# Fitting a two-helix binder to a putative transcriptional regulator

A phenylalanine sits among leucines and valines at the binding site of this target, a putative transcriptional regulator from Eubacteriales. The sequence shown may be just one domain of the protein. All structures and binding effects described here are computed predictions, not measurements.

Target: MYQLPESELDIMLIIWKTKEEKIGVNNIAQQLSQQKEITAGALHSYLNRLVEKKFLECCKEGKYRYFKPLISESEYKQEEGKSIVDKLFGGSVSNLVNCLYKKNKLTLKDIEELKDFVDHYSEE

Starting binder: SILSPEKAAFATEYFRQEVERTLREEQGLSPEEARFVANIIAEGLRKALKERRERLLRRRAAQ

The binder has 63 residues. Its first helix lies along the target from Lys77 to Tyr101, and its second mainly meets the stretch from Leu106 to Glu123. Each design mutates the reference, meaning the best binder so far, and is compared with it. The starting binder is the first reference.

## Design 1: Q27Y and L56Y

Q: The binder's Gln27, in helix 1, hydrogen-bonds to target Asn98 and rests on Tyr101. Its Leu56, in helix 2, touches target Glu123. What happens when both become tyrosine?

A: Predicted affinity falls sharply, and the reference stands. Tyr27 keeps both partners, but Tyr56 has no lasting contact and binder Thr22 loses target Ser94. The rings may disturb the fit, though either could be responsible.

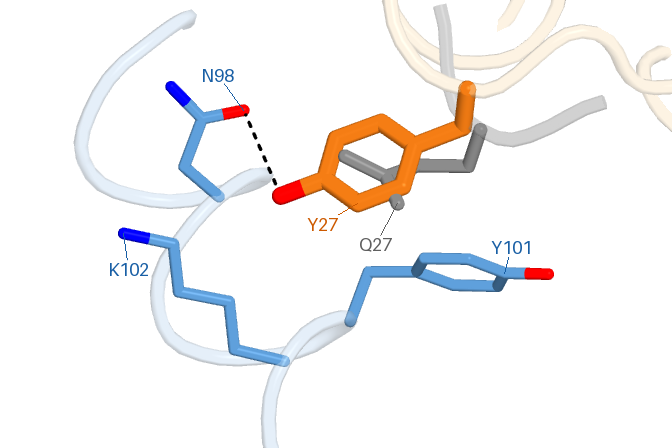
Q27Y beside target Asn98, Tyr101 and Lys102, with the old side chain gray, the new one orange and the target's residues blue. Each close-up shows one of several predicted models, with close polar atoms joined by dashes; the text follows the consensus of the predictions, so the two can differ.

## Design 2: L45W

Q: The binder's Leu45, in helix 2, only grazes target Leu88, Phe89 and Val118. How does tryptophan fare there?

A: This design is expected to be a weaker binder and is set aside. Trp45 packs against target Val85 and Val118, but binder Phe15, Ala48 and Leu49 lose target Phe89, Lys115 and Val118, respectively. The large ring seems to gain its contacts at its neighbors' expense.

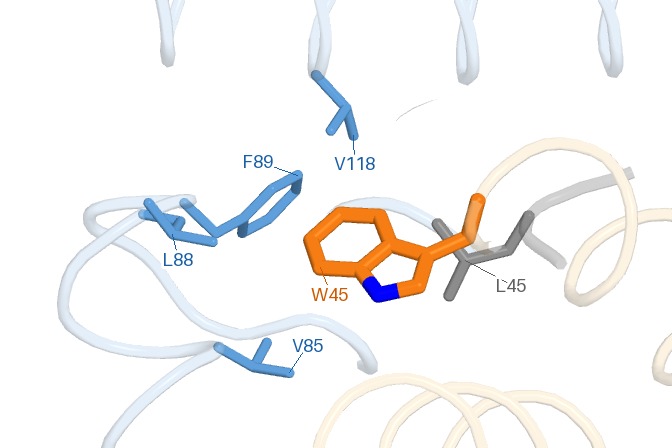
L45W with target Val85, Leu88, Phe89 and Val118.

## Design 3: R59N

Q: Near the end of helix 2, binder Arg59 forms a salt bridge with target Glu123. What does a short, neutral asparagine do?

A: Predicted affinity hardly moves, and the reference is kept. Asn59 makes no persistent contact, so the bridge appears dispensable, perhaps because water competes well for charges at an interface's edge.

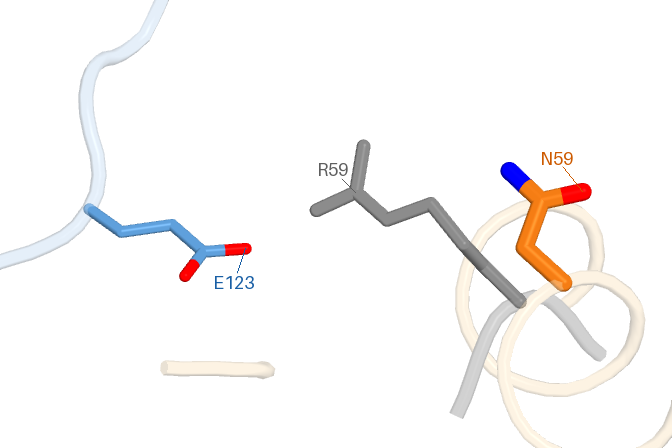
R59N with target Glu123.

## Design 4: E26Q and I41L

Q: Binder Glu26, in helix 1, hydrogen-bonds to target Asn98, while binder Ile41, in helix 2, packs against target Leu106 and Ile111. What follows from E26Q with I41L?

A: The pair is level with the reference by the score and is not adopted. Gln26 keeps the hydrogen bond, which needs no charge. Leu41 retains target Leu106 and gives up Ile111, at no evident net cost.

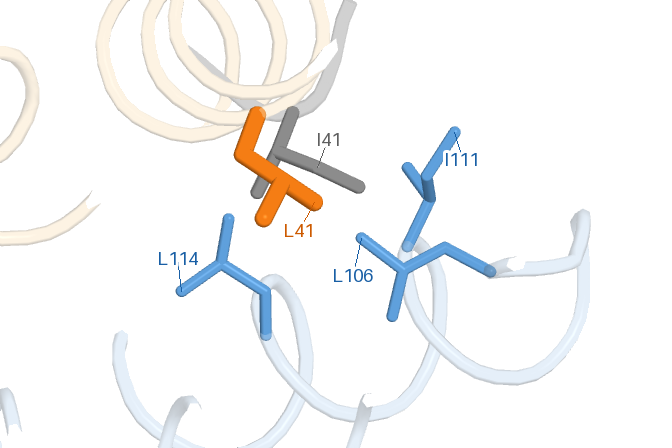
I41L with target Leu106, Ile111 and Leu114.

## Design 5: F15N

Q: The binder's Phe15, in helix 1, lies against target Val85, Phe89, Val93 and Leu114. What is the effect of asparagine here?

A: The mutation is predicted to diminish binding severely and is discarded. The binder can no longer be placed reliably on the target. A small polar amide probably cannot replace a ring that covers so much hydrophobic surface.

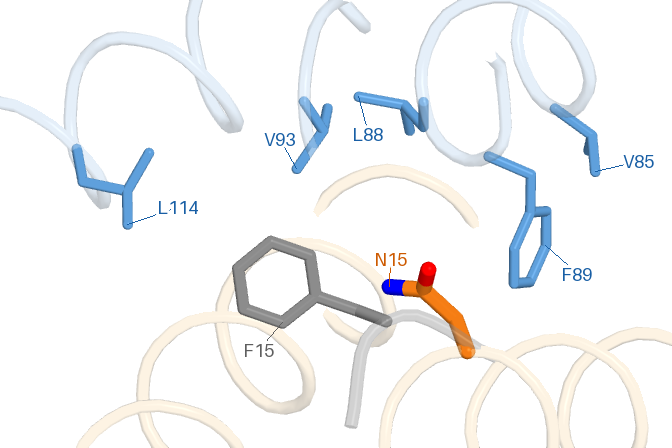
F15N with target Val85, Leu88, Phe89, Val93 and Leu114.

## Design 6: A11M and R52W

Q: Binder Ala11, in helix 1, touches target Ile84. Binder Arg52, in helix 2, packs against target Val118 and Tyr121 and hydrogen-bonds to their backbone. How do A11M and R52W perform together?

A: They are far inferior by the score, so neither is kept. No dependable binding arrangement emerges. Methionine may crowd the space alanine occupies, and tryptophan is unlikely to reproduce arginine's hydrogen bonds, but the effects cannot be separated.

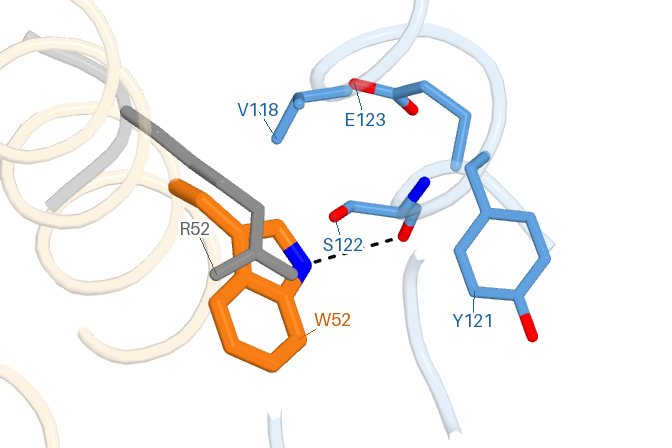
R52W with target Val118, Tyr121, Ser122 and Glu123.

## Design 7: A11M and E18H

Q: In helix 1, binder Ala11 meets target Ile84 and binder Glu18 leans on target Val93. What if A11M is paired with E18H?

A: Again the reference stays, as predicted affinity falls steeply. The binder's position is uncertain. Sharing A11M with design 6 suggests limited room at position 11, although methionine is not tested alone.

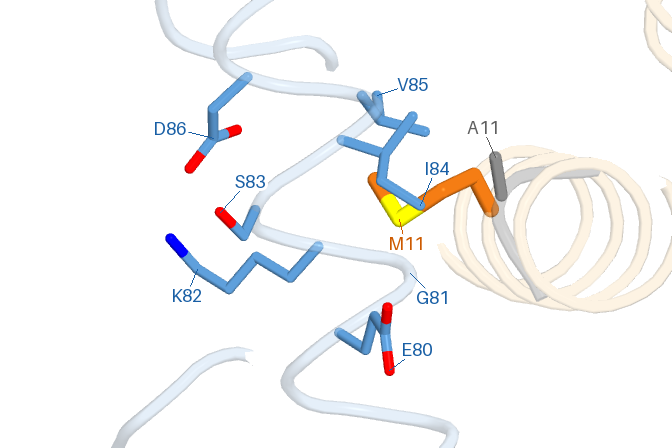
A11M, overlaid on the reference's pose, with target residues Glu80 through Asp86.

## Design 8: L45Y and L56P

Q: Within helix 2, binder Leu45 brushes target Leu88, Phe89 and Val118, and binder Leu56 touches target Glu123. What do L45Y and L56P do?

A: A much weaker binder is expected, and the design is dropped. Its placement is unresolved. Tyrosine may crowd position 45, while proline, which lacks a backbone NH, may disrupt the helix.

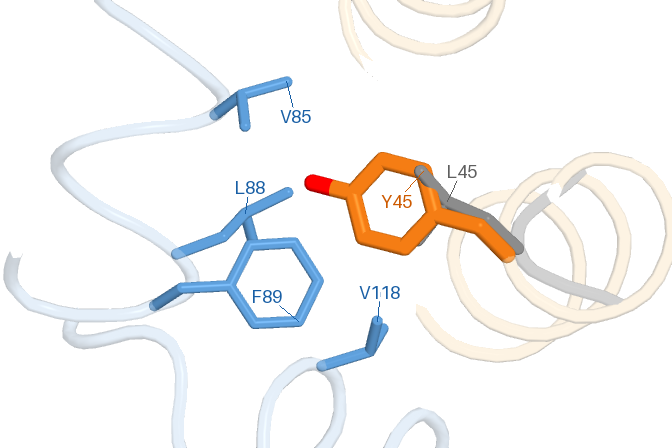
L45Y, overlaid on the reference's pose, with target Val85, Leu88, Phe89 and Val118.

## Design 9: A11N and L49F

Q: Binder Ala11 sits against target Ile84, and binder Leu49, in helix 2, against target Leu88 and Val118. What comes of A11N with L49F?

A: Predicted affinity falls a long way, leaving the reference in place. The model finds no convincing complex. Both mutations add bulk, and asparagine brings polarity to a nonpolar contact, so either might spoil the packing.

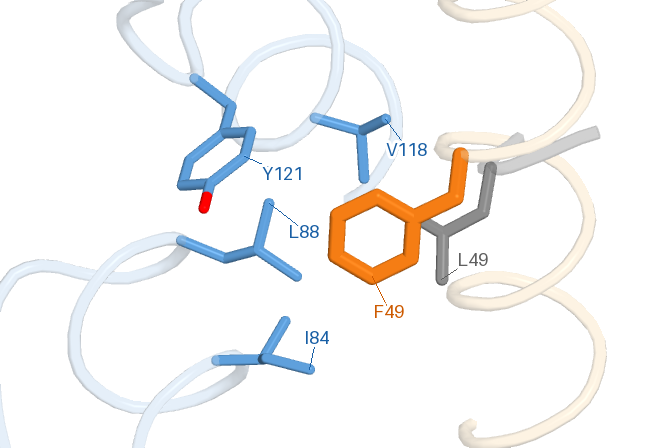
L49F, overlaid on the reference's pose, with target Ile84, Leu88, Val118 and Tyr121.

## Design 10: Y14L and R52S

Q: Binder Tyr14, in helix 1, covers target Gly81, Lys82 and Val85. Binder Arg52 holds the backbone of target Val118 and Tyr121. What results from Y14L with R52S?

A: The pair is predicted to diminish binding greatly and is not retained. No trustworthy pose remains. Leucine lacks a flat ring to lay over the glycine, and serine probably cannot reach the target backbone; either loss could matter.

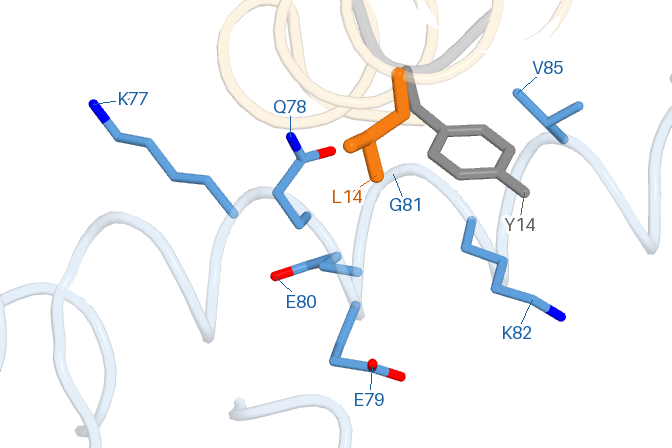
Y14L, overlaid on the reference's pose, with target residues Lys77 through Lys82 and Val85.

## Design 11: V19L

Q: The binder's Val19, in helix 1, packs against target Val97. How does leucine compare?

A: Leucine is inferior by the score, so valine stays. Leu19 touches the same target residue, and the contacts leave the loss unexplained.

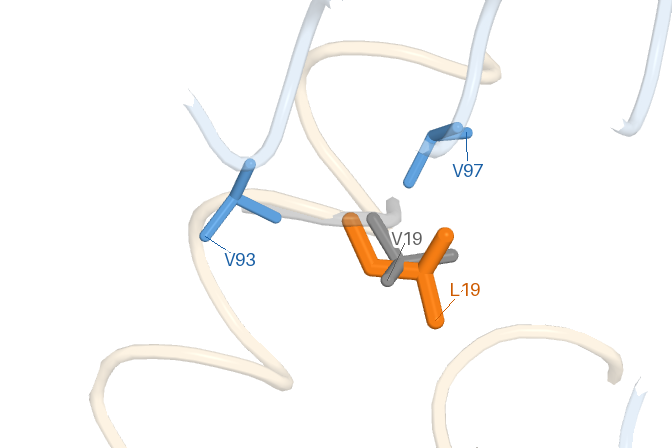
V19L with target Val93 and Val97.

## Design 12: T22I

Q: The binder's Thr22, in helix 1, rests on target Ser94 and Val97. What does isoleucine change?

A: Predicted affinity rises, and this design becomes the reference. Ile22 keeps both partners and adds target Val93. It is branched like threonine but longer and wholly nonpolar, which plausibly suits the target's valines.

Elsewhere, binder Phe15 gains target Leu96, and binder Val37 gains target Tyr101. Binder Glu26 moves its hydrogen bond from target Asn98 to Ser94, and binder Lys7 loses target Ile84.

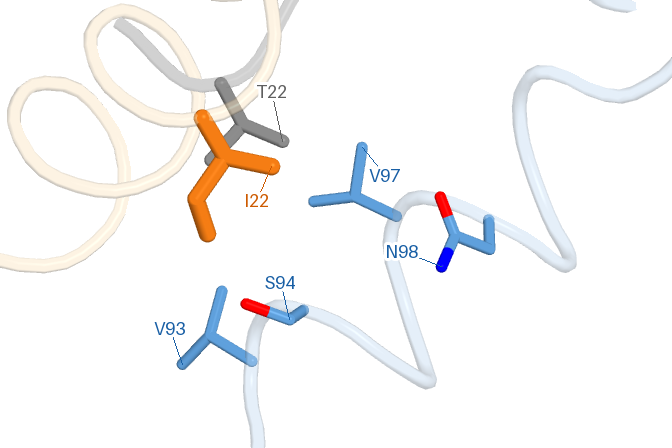
T22I with target Val93, Ser94, Val97 and Asn98.

## Design 13: I22W

Q: Binder Ile22 now contacts target Val93, Ser94 and Val97. What does tryptophan do in its place?

A: It is expected to make a far weaker binder, so Ile22 remains. The complex cannot be modelled with confidence. Hydrophobicity alone seems insufficient, and the double ring is probably too large.

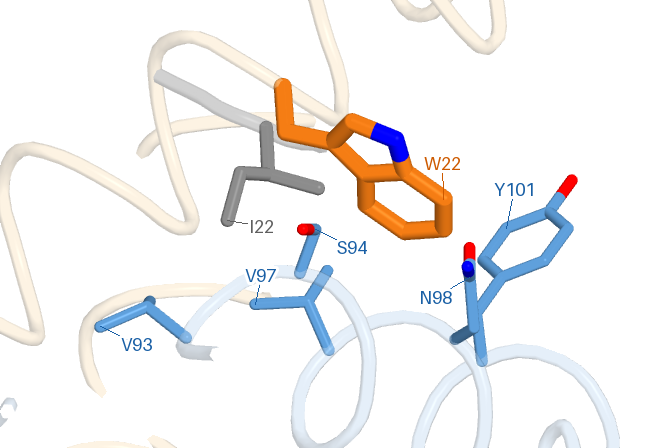
I22W with target Val93, Ser94, Val97, Asn98 and Tyr101.

## Design 14: Q17T and L45I

Q: Binder Gln17, in helix 1, hydrogen-bonds to target Gln78, and binder Leu45 now packs against target Phe89. How do Q17T and L45I fare?

A: Predicted affinity falls heavily, and both are left behind. Thr17 has no stable contact. Ile45 keeps target Phe89 and adds Leu114, while binder Val37 loses target Tyr101. The missing hydrogen bond may contribute, as may placing side chains that branch near the backbone in both helices.

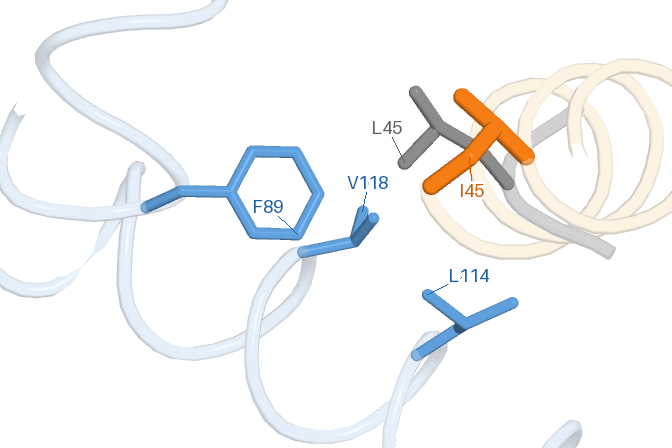
L45I with target Phe89, Leu114 and Val118.

## Design 15: K7R and F36R

Q: Binder Lys7, in helix 1, packs against target Glu80 and forms a salt bridge with it. Binder Phe36, in helix 2, has no regular target partner. What if both become arginine?

A: Together they are predicted to boost binding, giving a new reference that also carries T22I. Arg7 keeps target Glu80, adds a salt bridge to Glu6, hydrogen-bonds to the Leu4 backbone and packs against Leu9. Binder Ser1 also gains a backbone-to-backbone hydrogen bond with target Glu123.

Arginine's broad charged tip can engage several partners, a plausible source of the gain. Arg36 stays clear of the target, but an indirect contribution cannot be excluded.

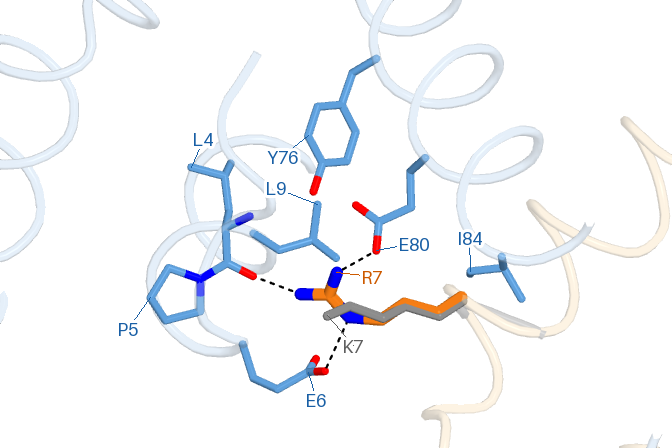
K7R with target Leu4, Glu6, Leu9, Glu80 and their neighbors.

## Design 16: I22V and E33L

Q: Binder Ile22 touches target Val93, Ser94 and Val97, while binder Glu33, in helix 2, just skims target Tyr101. What is the effect of I22V with E33L?

A: The design is inferior by the score and goes no further. Val22 loses target Val93, and Leu33 finds no lasting partner. Other contacts shift both ways, with binder Phe15 exchanging target Leu96 for Leu114. Valine may be too short, though E33L could share the blame.

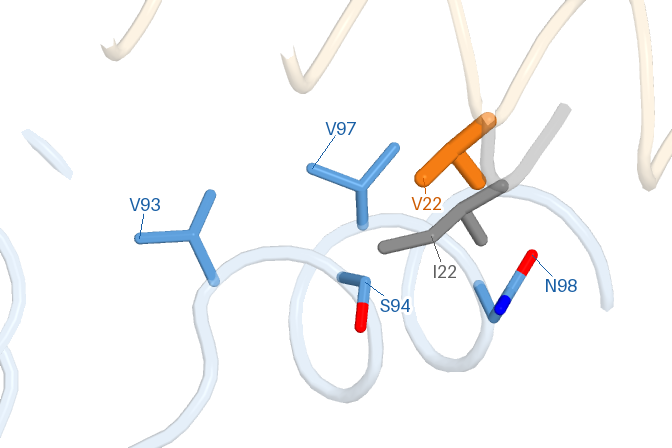
I22V with target Val93, Ser94, Val97 and Asn98.

## Design 17: L49V and R55H

Q: In helix 2, binder Leu49 packs against target Val118, and binder Arg55 forms a salt bridge with target Asp119. What do L49V and R55H bring?

A: A weaker binder is expected, so the reference holds. Val49 still touches target Val118, but the short, mostly neutral His55 loses the bridge. Binder Arg52 also loses its hydrogen bond to target Val118, and binder Ser1 its bond to target Glu123. Either mutation might loosen this end of the interface.

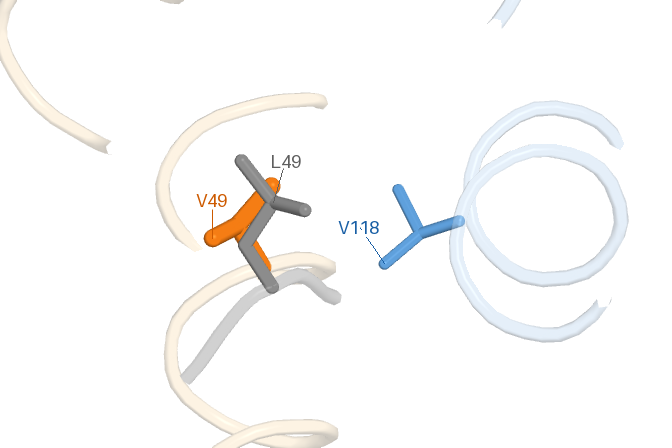
L49V with target Val118.

## Design 18: S1N and L45K

Q: Binder Ser1, in the opening loop, shares a backbone hydrogen bond with target Glu123, and binder Leu45 meets target Phe89. What follows from S1N with L45K?

A: Predicted affinity falls markedly, and neither mutation is kept. Asn1 has no persistent contact. Lys45 retains target Phe89 and hydrogen-bonds to Ser122, while binder Ile40 and Ile41 leave target Leu106 for Ile111 and Leu114, respectively. A charge amid nonpolar packing may be costly, but S1N could also contribute.

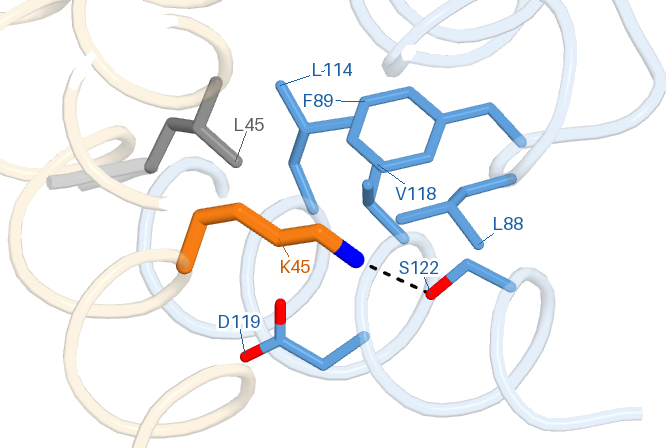
L45K with target Leu88, Phe89, Leu114, Val118, Asp119 and Ser122.

## Design 19: L3M

Q: The binder's Leu3, in the opening loop, packs against target Ile84 and Tyr121. How does methionine do?

A: Predicted affinity is essentially unchanged, and the reference keeps leucine. Met3 touches the same residues, suggesting that either nonpolar side chain serves.

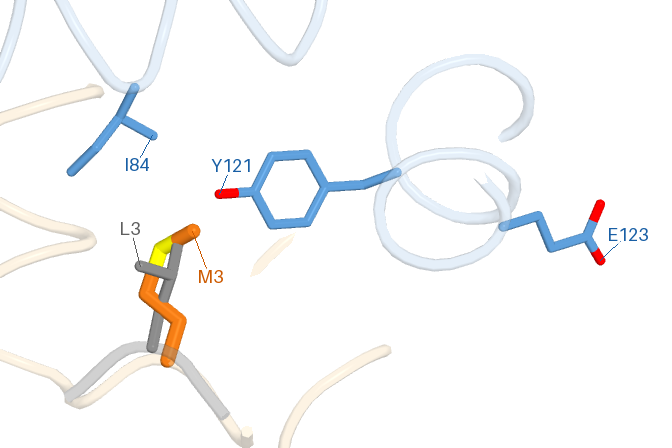
L3M with target Ile84, Tyr121 and Glu123.

## The resulting binder

Design 15, carrying K7R, T22I and F36R, is the best overall. Its modelled interface is confident, and it is expected to be a stronger binder than the starting sequence.

Final binder: SILSPERAAFATEYFRQEVERILREEQGLSPEEARRVANIIAEGLRKALKERRERLLRRRAAQ

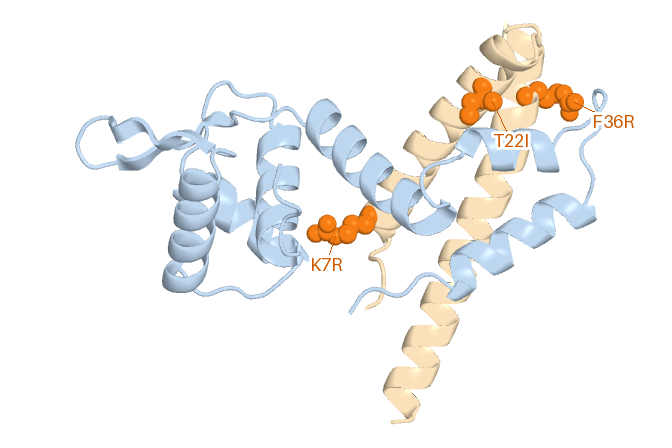
The whole final complex, with the target pale blue, the binder pale orange and the side chains that differ from the start as orange spheres.

## What this target wants from a binder

The predictions favor closely fitted nonpolar side chains over the target's Val85, Phe89, Val93 and Val97. Single mutations give the clearest evidence: the binder does best with phenylalanine at 15, valine at 19, isoleucine at 22 and leucine at 45.

Around that core, they favor arginine at binder position 7, between target Glu6 and Glu80, introduced together with Arg36. Paired mutations argue more tentatively for keeping the binder's small Ala11, aromatic Tyr14, nonpolar Leu49, hydrogen-bonding Gln17 and Arg52, and charged Arg55. Binder positions 3 and 59 tolerate the substitutions tried, as do 26 and 41 in combination.

The predictions disfavor a small polar residue at 15 and added bulk at 19, 22 beyond isoleucine, or 45. Larger residues at 11, a charge at 45 and proline in helix 2 are also suspect, though each appears only alongside another mutation.